A tyrosine on a surface loop of the target sits in the midst of the binding site, with arginines to one side and hydrophobic helix faces to the other. The target is an SRPBCC family protein from Pseudonocardiaceae, possibly one domain of it, and the binder is a 90-residue minibinder. Every structure and outcome here is computed, and none comes from measurement.

Target sequence: MDVIVKQAQENTKESYSHEEVYGDYCTLHTYIDCPPRAVFDYMADMYSQEEYTYSVRGLEPIDDTGLHVGWDRVDPQTRIFVRIESNPDALTVDYHAAWDQGDDLWMIYLFRVLPAELVLRKPGSVLLMTNCHHPYYTDNPYPEAAPSPSRPWVGELWPLFNAGHRIEMDNVKAILEHRHRNGIPIVGGGARTAR

Starting binder: SPEEDIEELVDEVIEAVKEVGLKNSDDAPELKEQLREVLREAAEAPDFVIISDIAERLIDVFSEFISDPRAIFVTLMLAVNNPKFRRLFR

Predicted starting complex, target first:
């Protein structure tokens, strides 16, 4: 295990800059040749996560506050709880999430869409995503909520976990540019979002 | 070349899987062939390819041969964060 973790970390260092994935204050960014409102609409839609992530699946509402629960493709016994709070005037989308705990949505993913006309004098958007290394990634505050003793908490795997967000940002870009270029609906245009 | 990148990536992944342990130690040749199949399809995809679709298929392959979810996750990251994998996508 330790040897392959080190090799995975070496591969990650070769693929991504340190400030993108290894800091406590990581902001990822990508240019998307797609209108800012469309990028916002895609990110604000709960079920888009089933398209651009490699892991989040089966999202279903569990109450009237917008809270959803799904499962992790890598370990299907892991539950993922998510609520989305968005502001269309500011083009901000915040994900509030937790794993099996469910009660404390301590994982905060902050998305901001920048109109490229304003910041680059070109069409399209810049999508920003910030995730901070919250202490609970290192030390599980809810050990009794873990589904089994054999499923590791993130702990020392934080850089690998955070590097997965870069892959997902690249996917958002690919999906949206393809749909926009080809006149496919931005939200609900993929087979995976057919509910 | 995509073929060289695929073979080097597959070799690296197989060495990692030997380290974490297969469900059945005799399965390495079958895992190797399934990895080639997934990676060849990624390399032959049209101009856009969703990396999450390929990663999901890799999870399926690894889950057939590895029982430990932590090992599946680390092996997945070892593969998808490799520059040789990244070069398969345009």
């Amino acid at each position: 295990m330790d040897v392959i973790v080190k090799q995975a970390q070496e591969n990650t260092k070769e693929s991504y800059s340190h400030e993108e994935v290894y800091g406590d204050y990581c902001t990822l960014h990508t240019y998307i040749d797609c209108p800012p409102r469309a990028v916002f609409d895609y990110m604000a839609d709960m079920y888009s996560q089933e398209e651009y992530t490699y892991s989040v699946r089966g999202l279903e509402p569990i109450d009237d506050t917008g809270l959803h629960v799904g499962w992790d493709r890598v370990d299907p016994q892991t539950r993922i709880f998510v609520r989305i709070e968005s502001n269309p005037d500011a083009l901000t989308v915040d994900y509030h999430a937790a794993w099996d705990q469910g009660d404390d949505l301590w994982m905060i993913y902050l998305f901001r869409v920048l109109p490229a006309e304003l910041v680059l004098r070109k069409p399209g958007s810049v999508l920003l995503m910030t995730n901070c290394h919250h202490p609970y990634y290192t030390d599980n505050p809810y050990p009794e909520a873990a589904p089994s003793p054999s499923r590791p908490w993130v702990g020392e795997l934080w850089p690998l976990f955070n590097a997965g967000h870069r892959i997902e940002m690249d996917n958002v870009k690919a999906i949206l540019e393809h749909r926009h270029r080809n006149g496919i609906p931005i939200v609900g245009g993929g087979a995976r979002t057919a509910r | 070349s995509p073929e060289e990148d695929i073979e080097e990536l597959v070799d690296e992944v197989i060495e990692a899987v030997k380290e974490v342990g297969l469900k059945n130690s005799d399965d390495a040749p079958e895992l190797k062939e399934q990895l080639r199949e997934v990676l060849r399809e990624a390399a032959e995809a049209p101009d856009f390819v969703i990396i999450s679709d390929i990663a999901e298929r890799l999870i399926d392959v690894f889950s057939e041969f590895i029982s430990d979810p932590r090992a599946i996750f680390v092996t997945l990251m070892l593969a998808v964060n490799n520059p040789k994998f990244r070069r398969l996508f345009r």

Residues written with a letter and number, such as that tyrosine, Y54, are the target's unless marked otherwise, and "position" always refers to the binder. The binder docks mainly through helices 3 and 4. Each candidate is built on the running best, initially the starting binder, and compared with it.

The first candidate has V to I at position 49 and D to F at position 68, both in loops. The valine makes no lasting target contact, and the aspartate only grazes M1 and S150. When these are introduced, the predicted complex is far weaker. No reliable docking emerges, so the contacts cannot explain the loss.

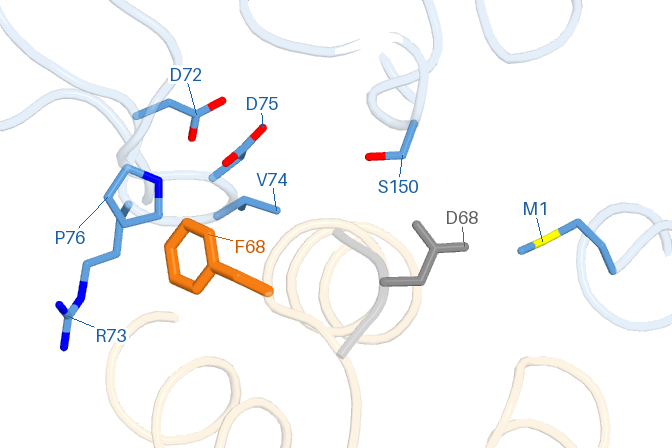
D to F at position 68, overlaid on the earlier design's pose near target M1, D75 and S150, with the old side chain gray, the new one orange and target residues blue. Each close-up shows one of several predicted models, with close polar atoms joined by dashes; the text goes by what most predictions agree on, which may be fewer bonds.

Next come I to E at position 59, in helix 3, and V to I at position 74, in helix 4. The isoleucine rests against R73 and target V74, and the valine against M1, I4, V5 and L157. Introduced into this binder, the pair impairs predicted binding. The glutamate forms salt bridges with R73 and R195, and the new isoleucine keeps the valine's partners, but helix 4 loses packing on D75, L157 and L160. The added charge pairs apparently do not make up for lost packing.

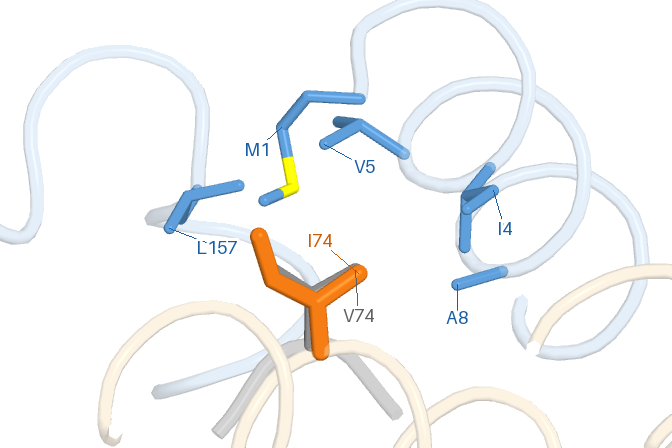
V to I at position 74, with target M1, I4, V5 and L157.

Another candidate makes R to Y at position 70 and F to S at position 73, both in helix 4. The arginine lies against P152 and L157 and pairs with E156, while the phenylalanine covers L157, L160 and F161. The change hurts predicted binding. The tyrosine retains the packing and adds M1 and R151, but has no charge for E156, and the serine hardly reaches the target. Uncovering the hydrophobic patch is a plausible cause.

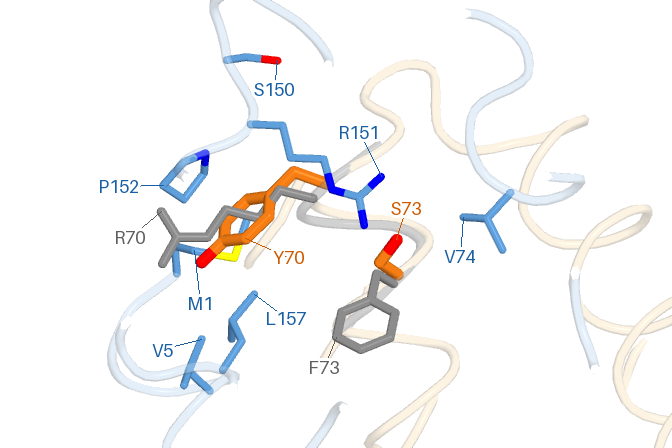
R to Y at position 70 and F to S at position 73, with target R151, P152 and L157.

S to H at position 63, in helix 3, comes with R to K at position 70. The serine has no stable partner, and the arginine touches P152, E156 and L157. Together they likely make a tighter binder than the running best. The histidine hydrogen-bonds to the backbone of R73 and target V74 and leans on P76, while the lysine keeps the packing without the salt bridge. The histidine's reach to the target loop may explain the gain, though it is not tested alone. This candidate becomes the running best.

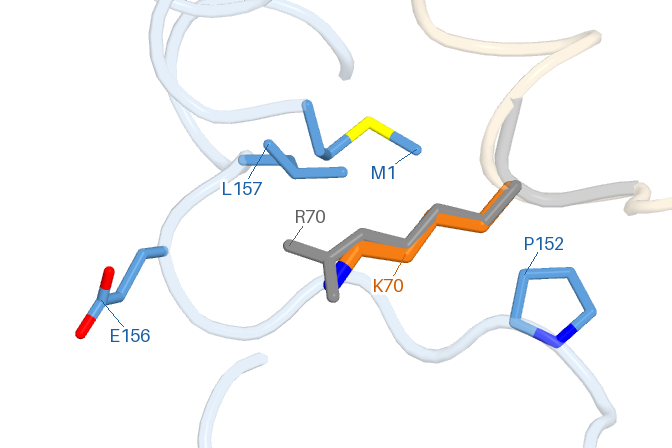
R to K at position 70, with target P152, E156 and L157.

The following pair is F to Q at position 48, in a loop, and R to Y at position 86, in helix 5. The phenylalanine touches A174, I175 and H178, and the arginine hydrogen-bonds to Y16 and pairs with D170. Scored against the target, the variant shows essentially no change in predicted affinity. The glutamine lets go of the target, while the tyrosine hydrogen-bonds to both Y16 and D170. Neither original side chain seems essential, and the running best stays.

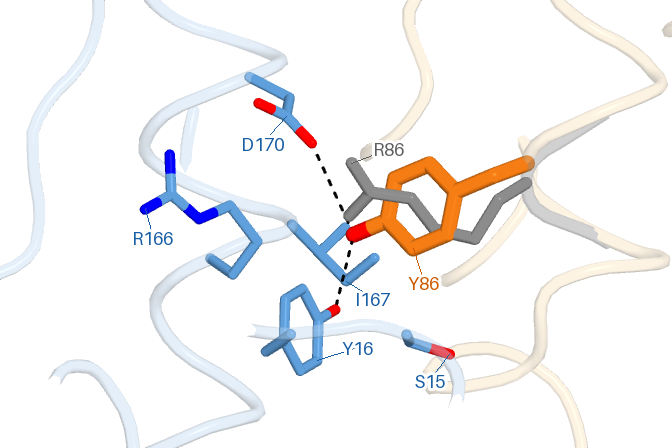
R to Y at position 86, with target Y16 and D170.

In helix 4, P to V at position 69 joins V to A at position 74. The proline contacts D75 and P152, and the valine M1, I4, V5 and L157. By the model's reckoning, this variant binds more weakly than the running best. The new valine keeps the proline's partners and adds target V74, but the alanine reaches only I4 and V5. A lone methyl group probably underfills this hydrophobic spot.

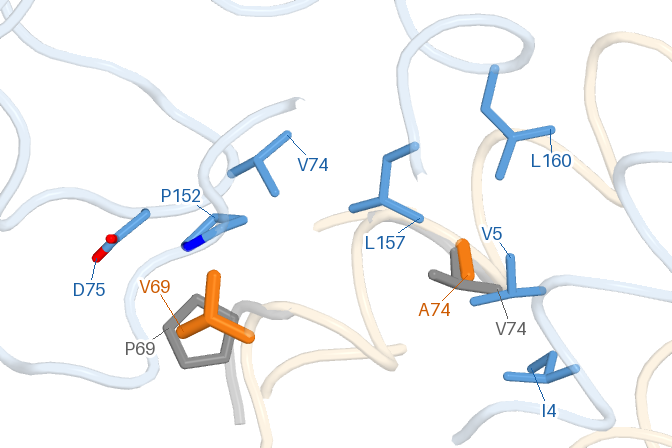
V to A at position 74 and P to V at position 69, with target I4, V5, D75 and L157.

E to Y at position 56, in helix 3, is tried with N to L at loop position 82. The glutamate forms salt bridges with R57, R73 and R192, and the asparagine rests on N11. With both introduced, the modelled complex is about as tight as before. The tyrosine lies against R57 and R73, hydrogen-bonding to the latter, and the leucine just brushes N11. Packing on the arginines may stand in for charge pairing. Neither substitution is kept.

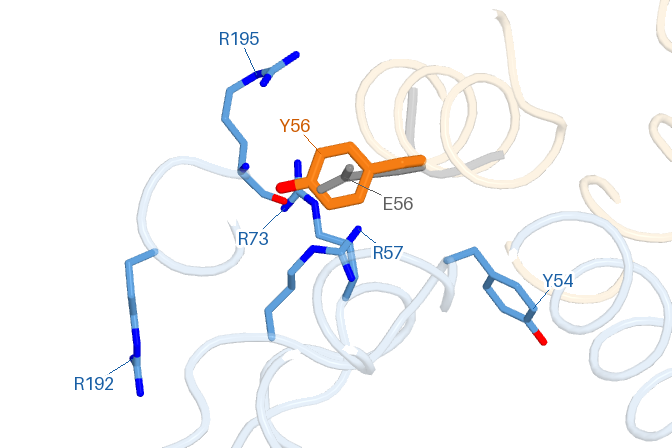
E to Y at position 56, with target R57, R73 and R192.

The next candidate has F to I at position 48 and I to W at position 59. The phenylalanine meets A174, I175 and H178, and the isoleucine Y54, R73 and target V74. In this binder, the substitutions severely impair predicted binding. Position 48 retains only H178. The tryptophan reaches P76 and hydrogen-bonds to the target V74 backbone but leaves Y54, and binder S52 and H63 each lose a backbone partner. Since glutamine is tolerated at position 48, the bulky indole is the likelier cause.

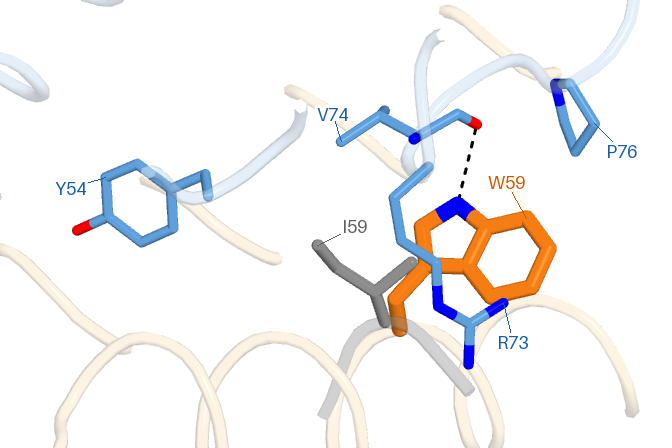
I to W at position 59, with target Y54, R73, V74 and P76.

I to E at position 59 returns, now with D to W at position 60. The isoleucine sits against Y54, R73 and target V74, and the aspartate pairs with R73. This change hurts predicted binding badly. The model finds no dependable pose, so any reason is tentative, but the pair puts a charge on a nonpolar contact and removes the salt bridge beside it.

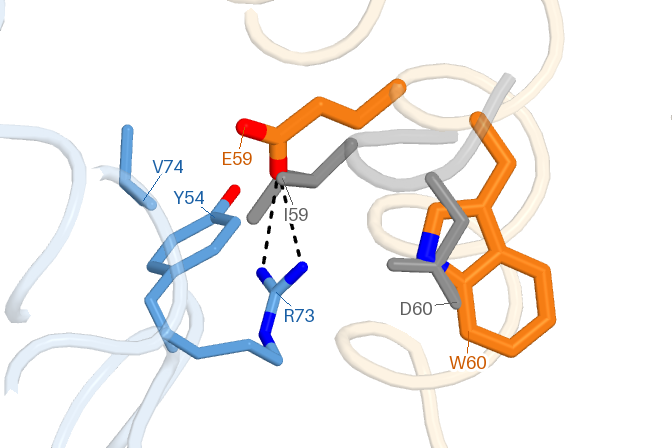
I to E at position 59 and D to W at position 60, with target Y54, R73 and V74.

P to V at position 69 is then combined with N to L at position 81, late in helix 4. The proline touches D75 and P152, and the asparagine lies among N11, T12 and Y16, hydrogen-bonding to T12. The resulting binder is likely neither tighter nor looser, and is not adopted. The valine contacts target V74 and D75. The leucine keeps a backbone bond to S15 and settles against T12, A163 and I167, perhaps trading polar contact for nonpolar. Tolerance of valine here suggests that alanine at position 74 caused the earlier loss.

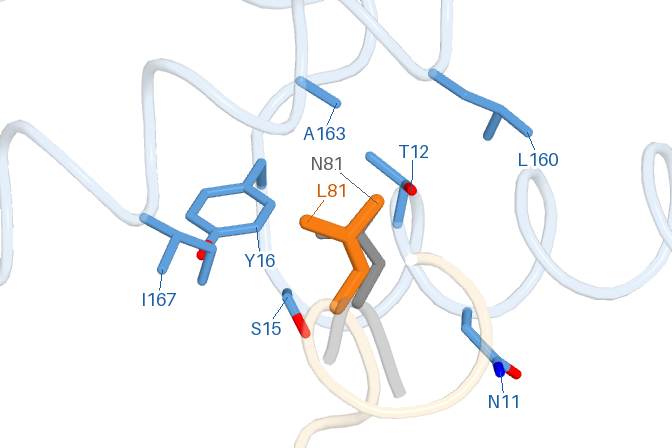
N to L at position 81, with target T12, S15, A163 and I167.

A further candidate has E to L at position 12, in helix 1, and F to L at position 73. The glutamate hydrogen-bonds to N11, and the phenylalanine spans L157, L160 and F161. Against the target, it shows a large loss in computed affinity. Leucine at position 12 scarcely meets N11, and leucine at position 73 touches only target V74. As with serine, the patch is vacated, which suggests it needs the ring's reach, although the lost hydrogen bond may contribute.

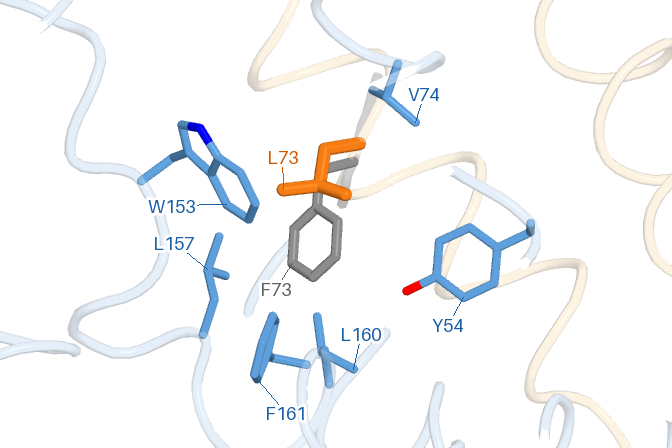
F to L at position 73, with target V74, L157, L160 and F161.

V to I at position 49 reappears with N to D at position 82. In the running best, the valine touches R195 and the asparagine N11. The model reckons this variant about as good a binder as the running best, which is retained. The isoleucine has no persistent contact, and the aspartate still rests on N11. Both sites seem permissive, which points to phenylalanine at position 68 in the first candidate's loss, though the background differs.

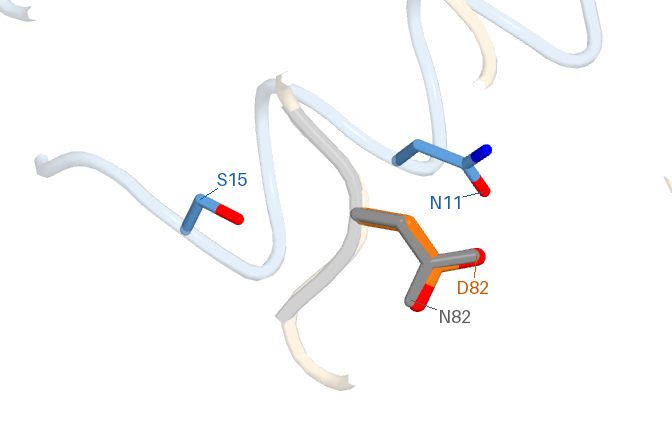
N to D at position 82, with target N11 and S15.

In helix 3, D to W at position 60 accompanies H to V at position 63. The aspartate pairs with R73, and the histidine binds the backbone of R73 and target V74 and touches P76. When these go in, the predicted complex is weaker. The tryptophan lies against R73 without a salt bridge, and the valine falls out of contact. Losing polar anchors on this loop is the probable reason, with each substitution's share unknown.

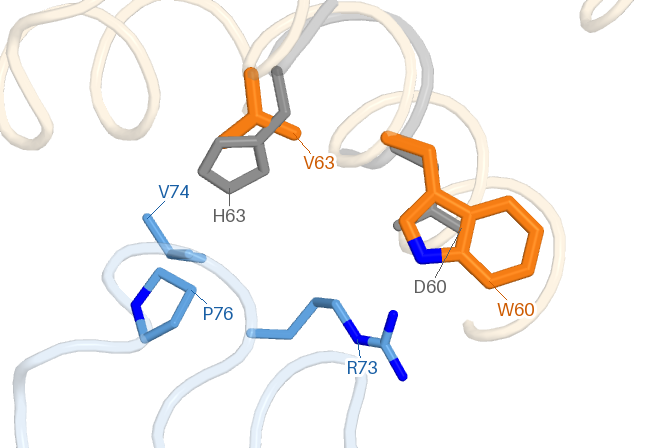
H to V at position 63 and D to W at position 60, with target R73, V74 and P76.

Next are I to T at loop position 50 and E to D at position 56. The isoleucine contacts N171 and I175, and the glutamate pairs with R57, R73 and R192. Introducing them has no appreciable effect on predicted binding, so the running best stands. The threonine and aspartate keep those same partners, presumably because one preserves a branched shape and the other the charge.

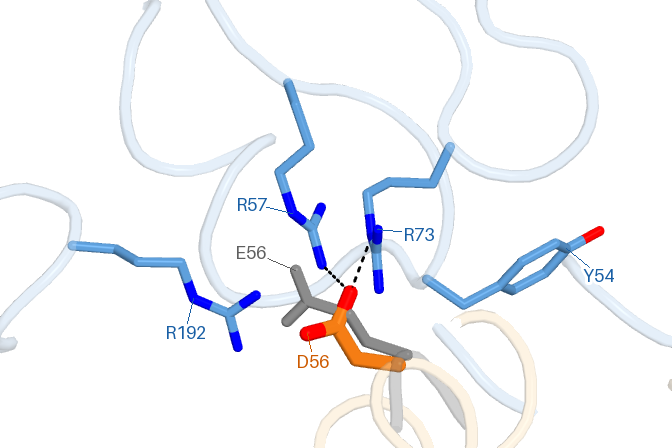
E to D at position 56, with target R57, R73 and R192.

E to M at position 56 is paired with L to E at position 76, in helix 4. The original glutamate engages the same arginines, and the leucine lies on Y54. The change greatly hurts modelled binding. The methionine rests along R57 and R73, the new glutamate finds no steady partner, and binder S52 also slips off Y54. As uncharged tyrosine is tolerated at position 56, replacing the leucine with a charge is the stronger suspect.

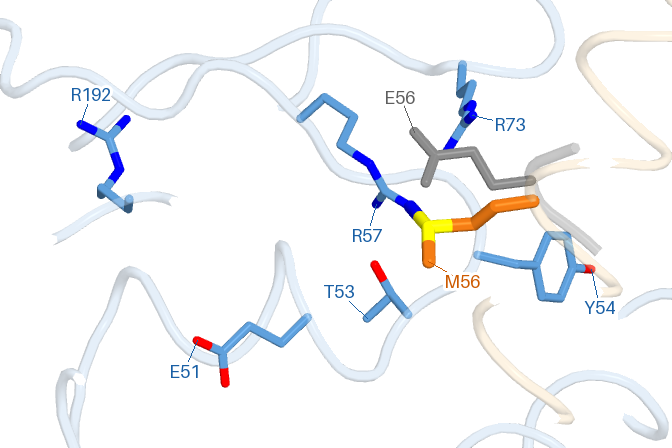
E to M at position 56, with target Y54, R57, R73 and R192.

Another candidate combines I to T at position 50 with R to K at position 86. The isoleucine touches N171 and I175, and the arginine Y16 and D170. These likely leave the binder neither tighter nor looser, and are not carried forward. The threonine holds only I175, and the lysine only the D170 salt bridge, so the lost contacts appear to matter little.

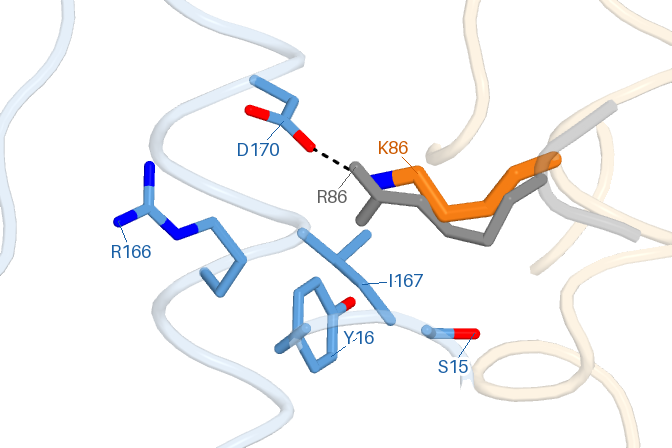
R to K at position 86, with target Y16 and D170.

I to T at position 50 also comes with E to A at position 56. The isoleucine lies on N171 and I175, and the glutamate pairs with R57, R73 and R192. Scored against the target, this variant gains predicted affinity and becomes the running best. The threonine touches I175, and the alanine only R73. Threonine's earlier neutral pairings suggest that alanine is responsible, without proving it. The contacts do not explain the gain, though alanine's preference for helices could help.

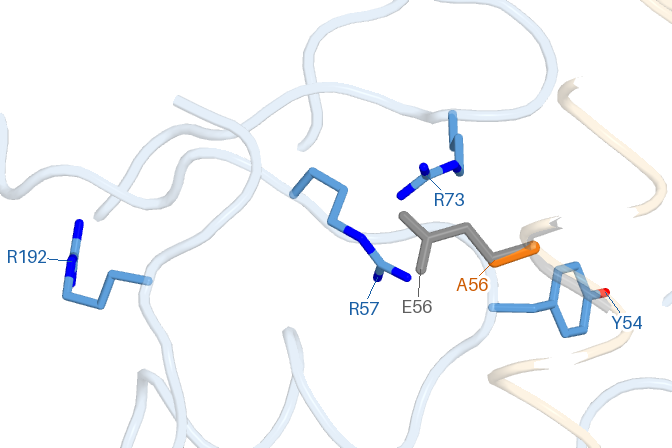
E to A at position 56, with target Y54, R57, R73 and R192.

In helix 4, L to N at position 78 joins V to L at position 80. The leucine lies against Q7 and A8, with a backbone bond to N11, and the valine meets I167. By the model's estimate, the variant is a weaker binder than the running best. The asparagine keeps those contacts and adds a hydrogen bond to Q7, and the new leucine still meets I167, but binder E12 loses its bond to N11 and binder S52 loosens from N171. Added polarity or added bulk may shift the fit.

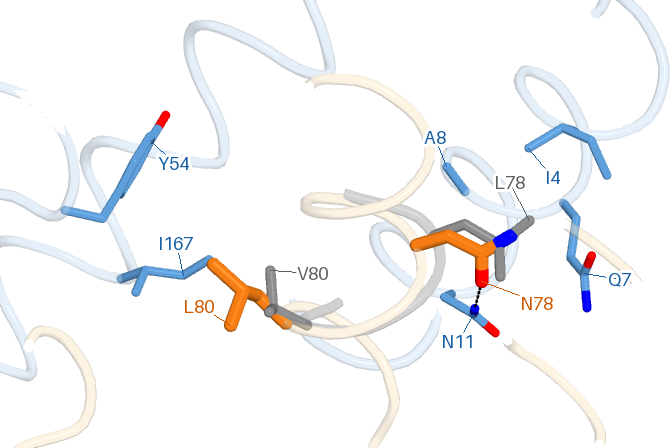
L to N at position 78 and V to L at position 80, with target Q7, A8, N11 and I167.

The best design overall carries I to T at position 50, E to A at position 56, S to H at position 63 and R to K at position 70. It is predicted to bind better than the start, with a confidently modelled interface.

Final binder: SPEEDIEELVDEVIEAVKEVGLKNSDDAPELKEQLREVLREAAEAPDFVTISDIAARLIDVFHEFISDPKAIFVTLMLAVNNPKFRRLFR

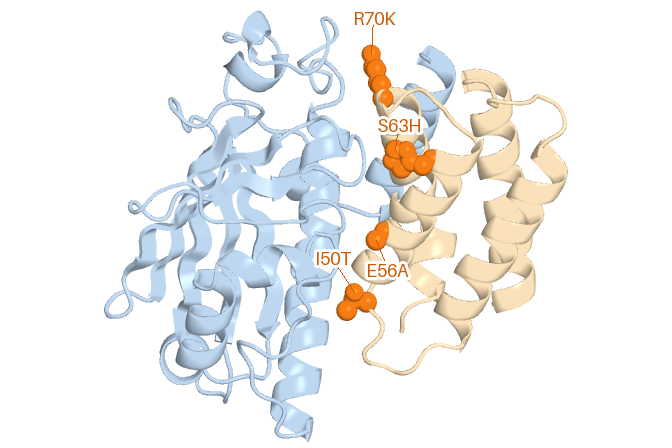
The whole final complex, with the target pale blue, the binder pale orange and side chains that differ from the start as orange spheres.

The predictions, all drawn from paired substitutions, favor a closely fitted hydrophobic core on this target. That means phenylalanine at position 73 over L157, L160 and F161, valine at position 74 against the target's first helix, and isoleucine at position 59 and leucine at position 76 on Y54. Leucine at position 78 and valine at position 80 are best retained too.

Beside that core, the predictions favor histidine at position 63 to bond with the target loop's backbone, aspartate at position 60 for R73, and alanine at position 56, where salt bridges appear dispensable. Positions 48, 49, 50, 69, 81, 82 and 86 look more forgiving. They argue against charge at positions 59 and 76, large rings at positions 59, 60 and 68, and smaller side chains at positions 73 and 74.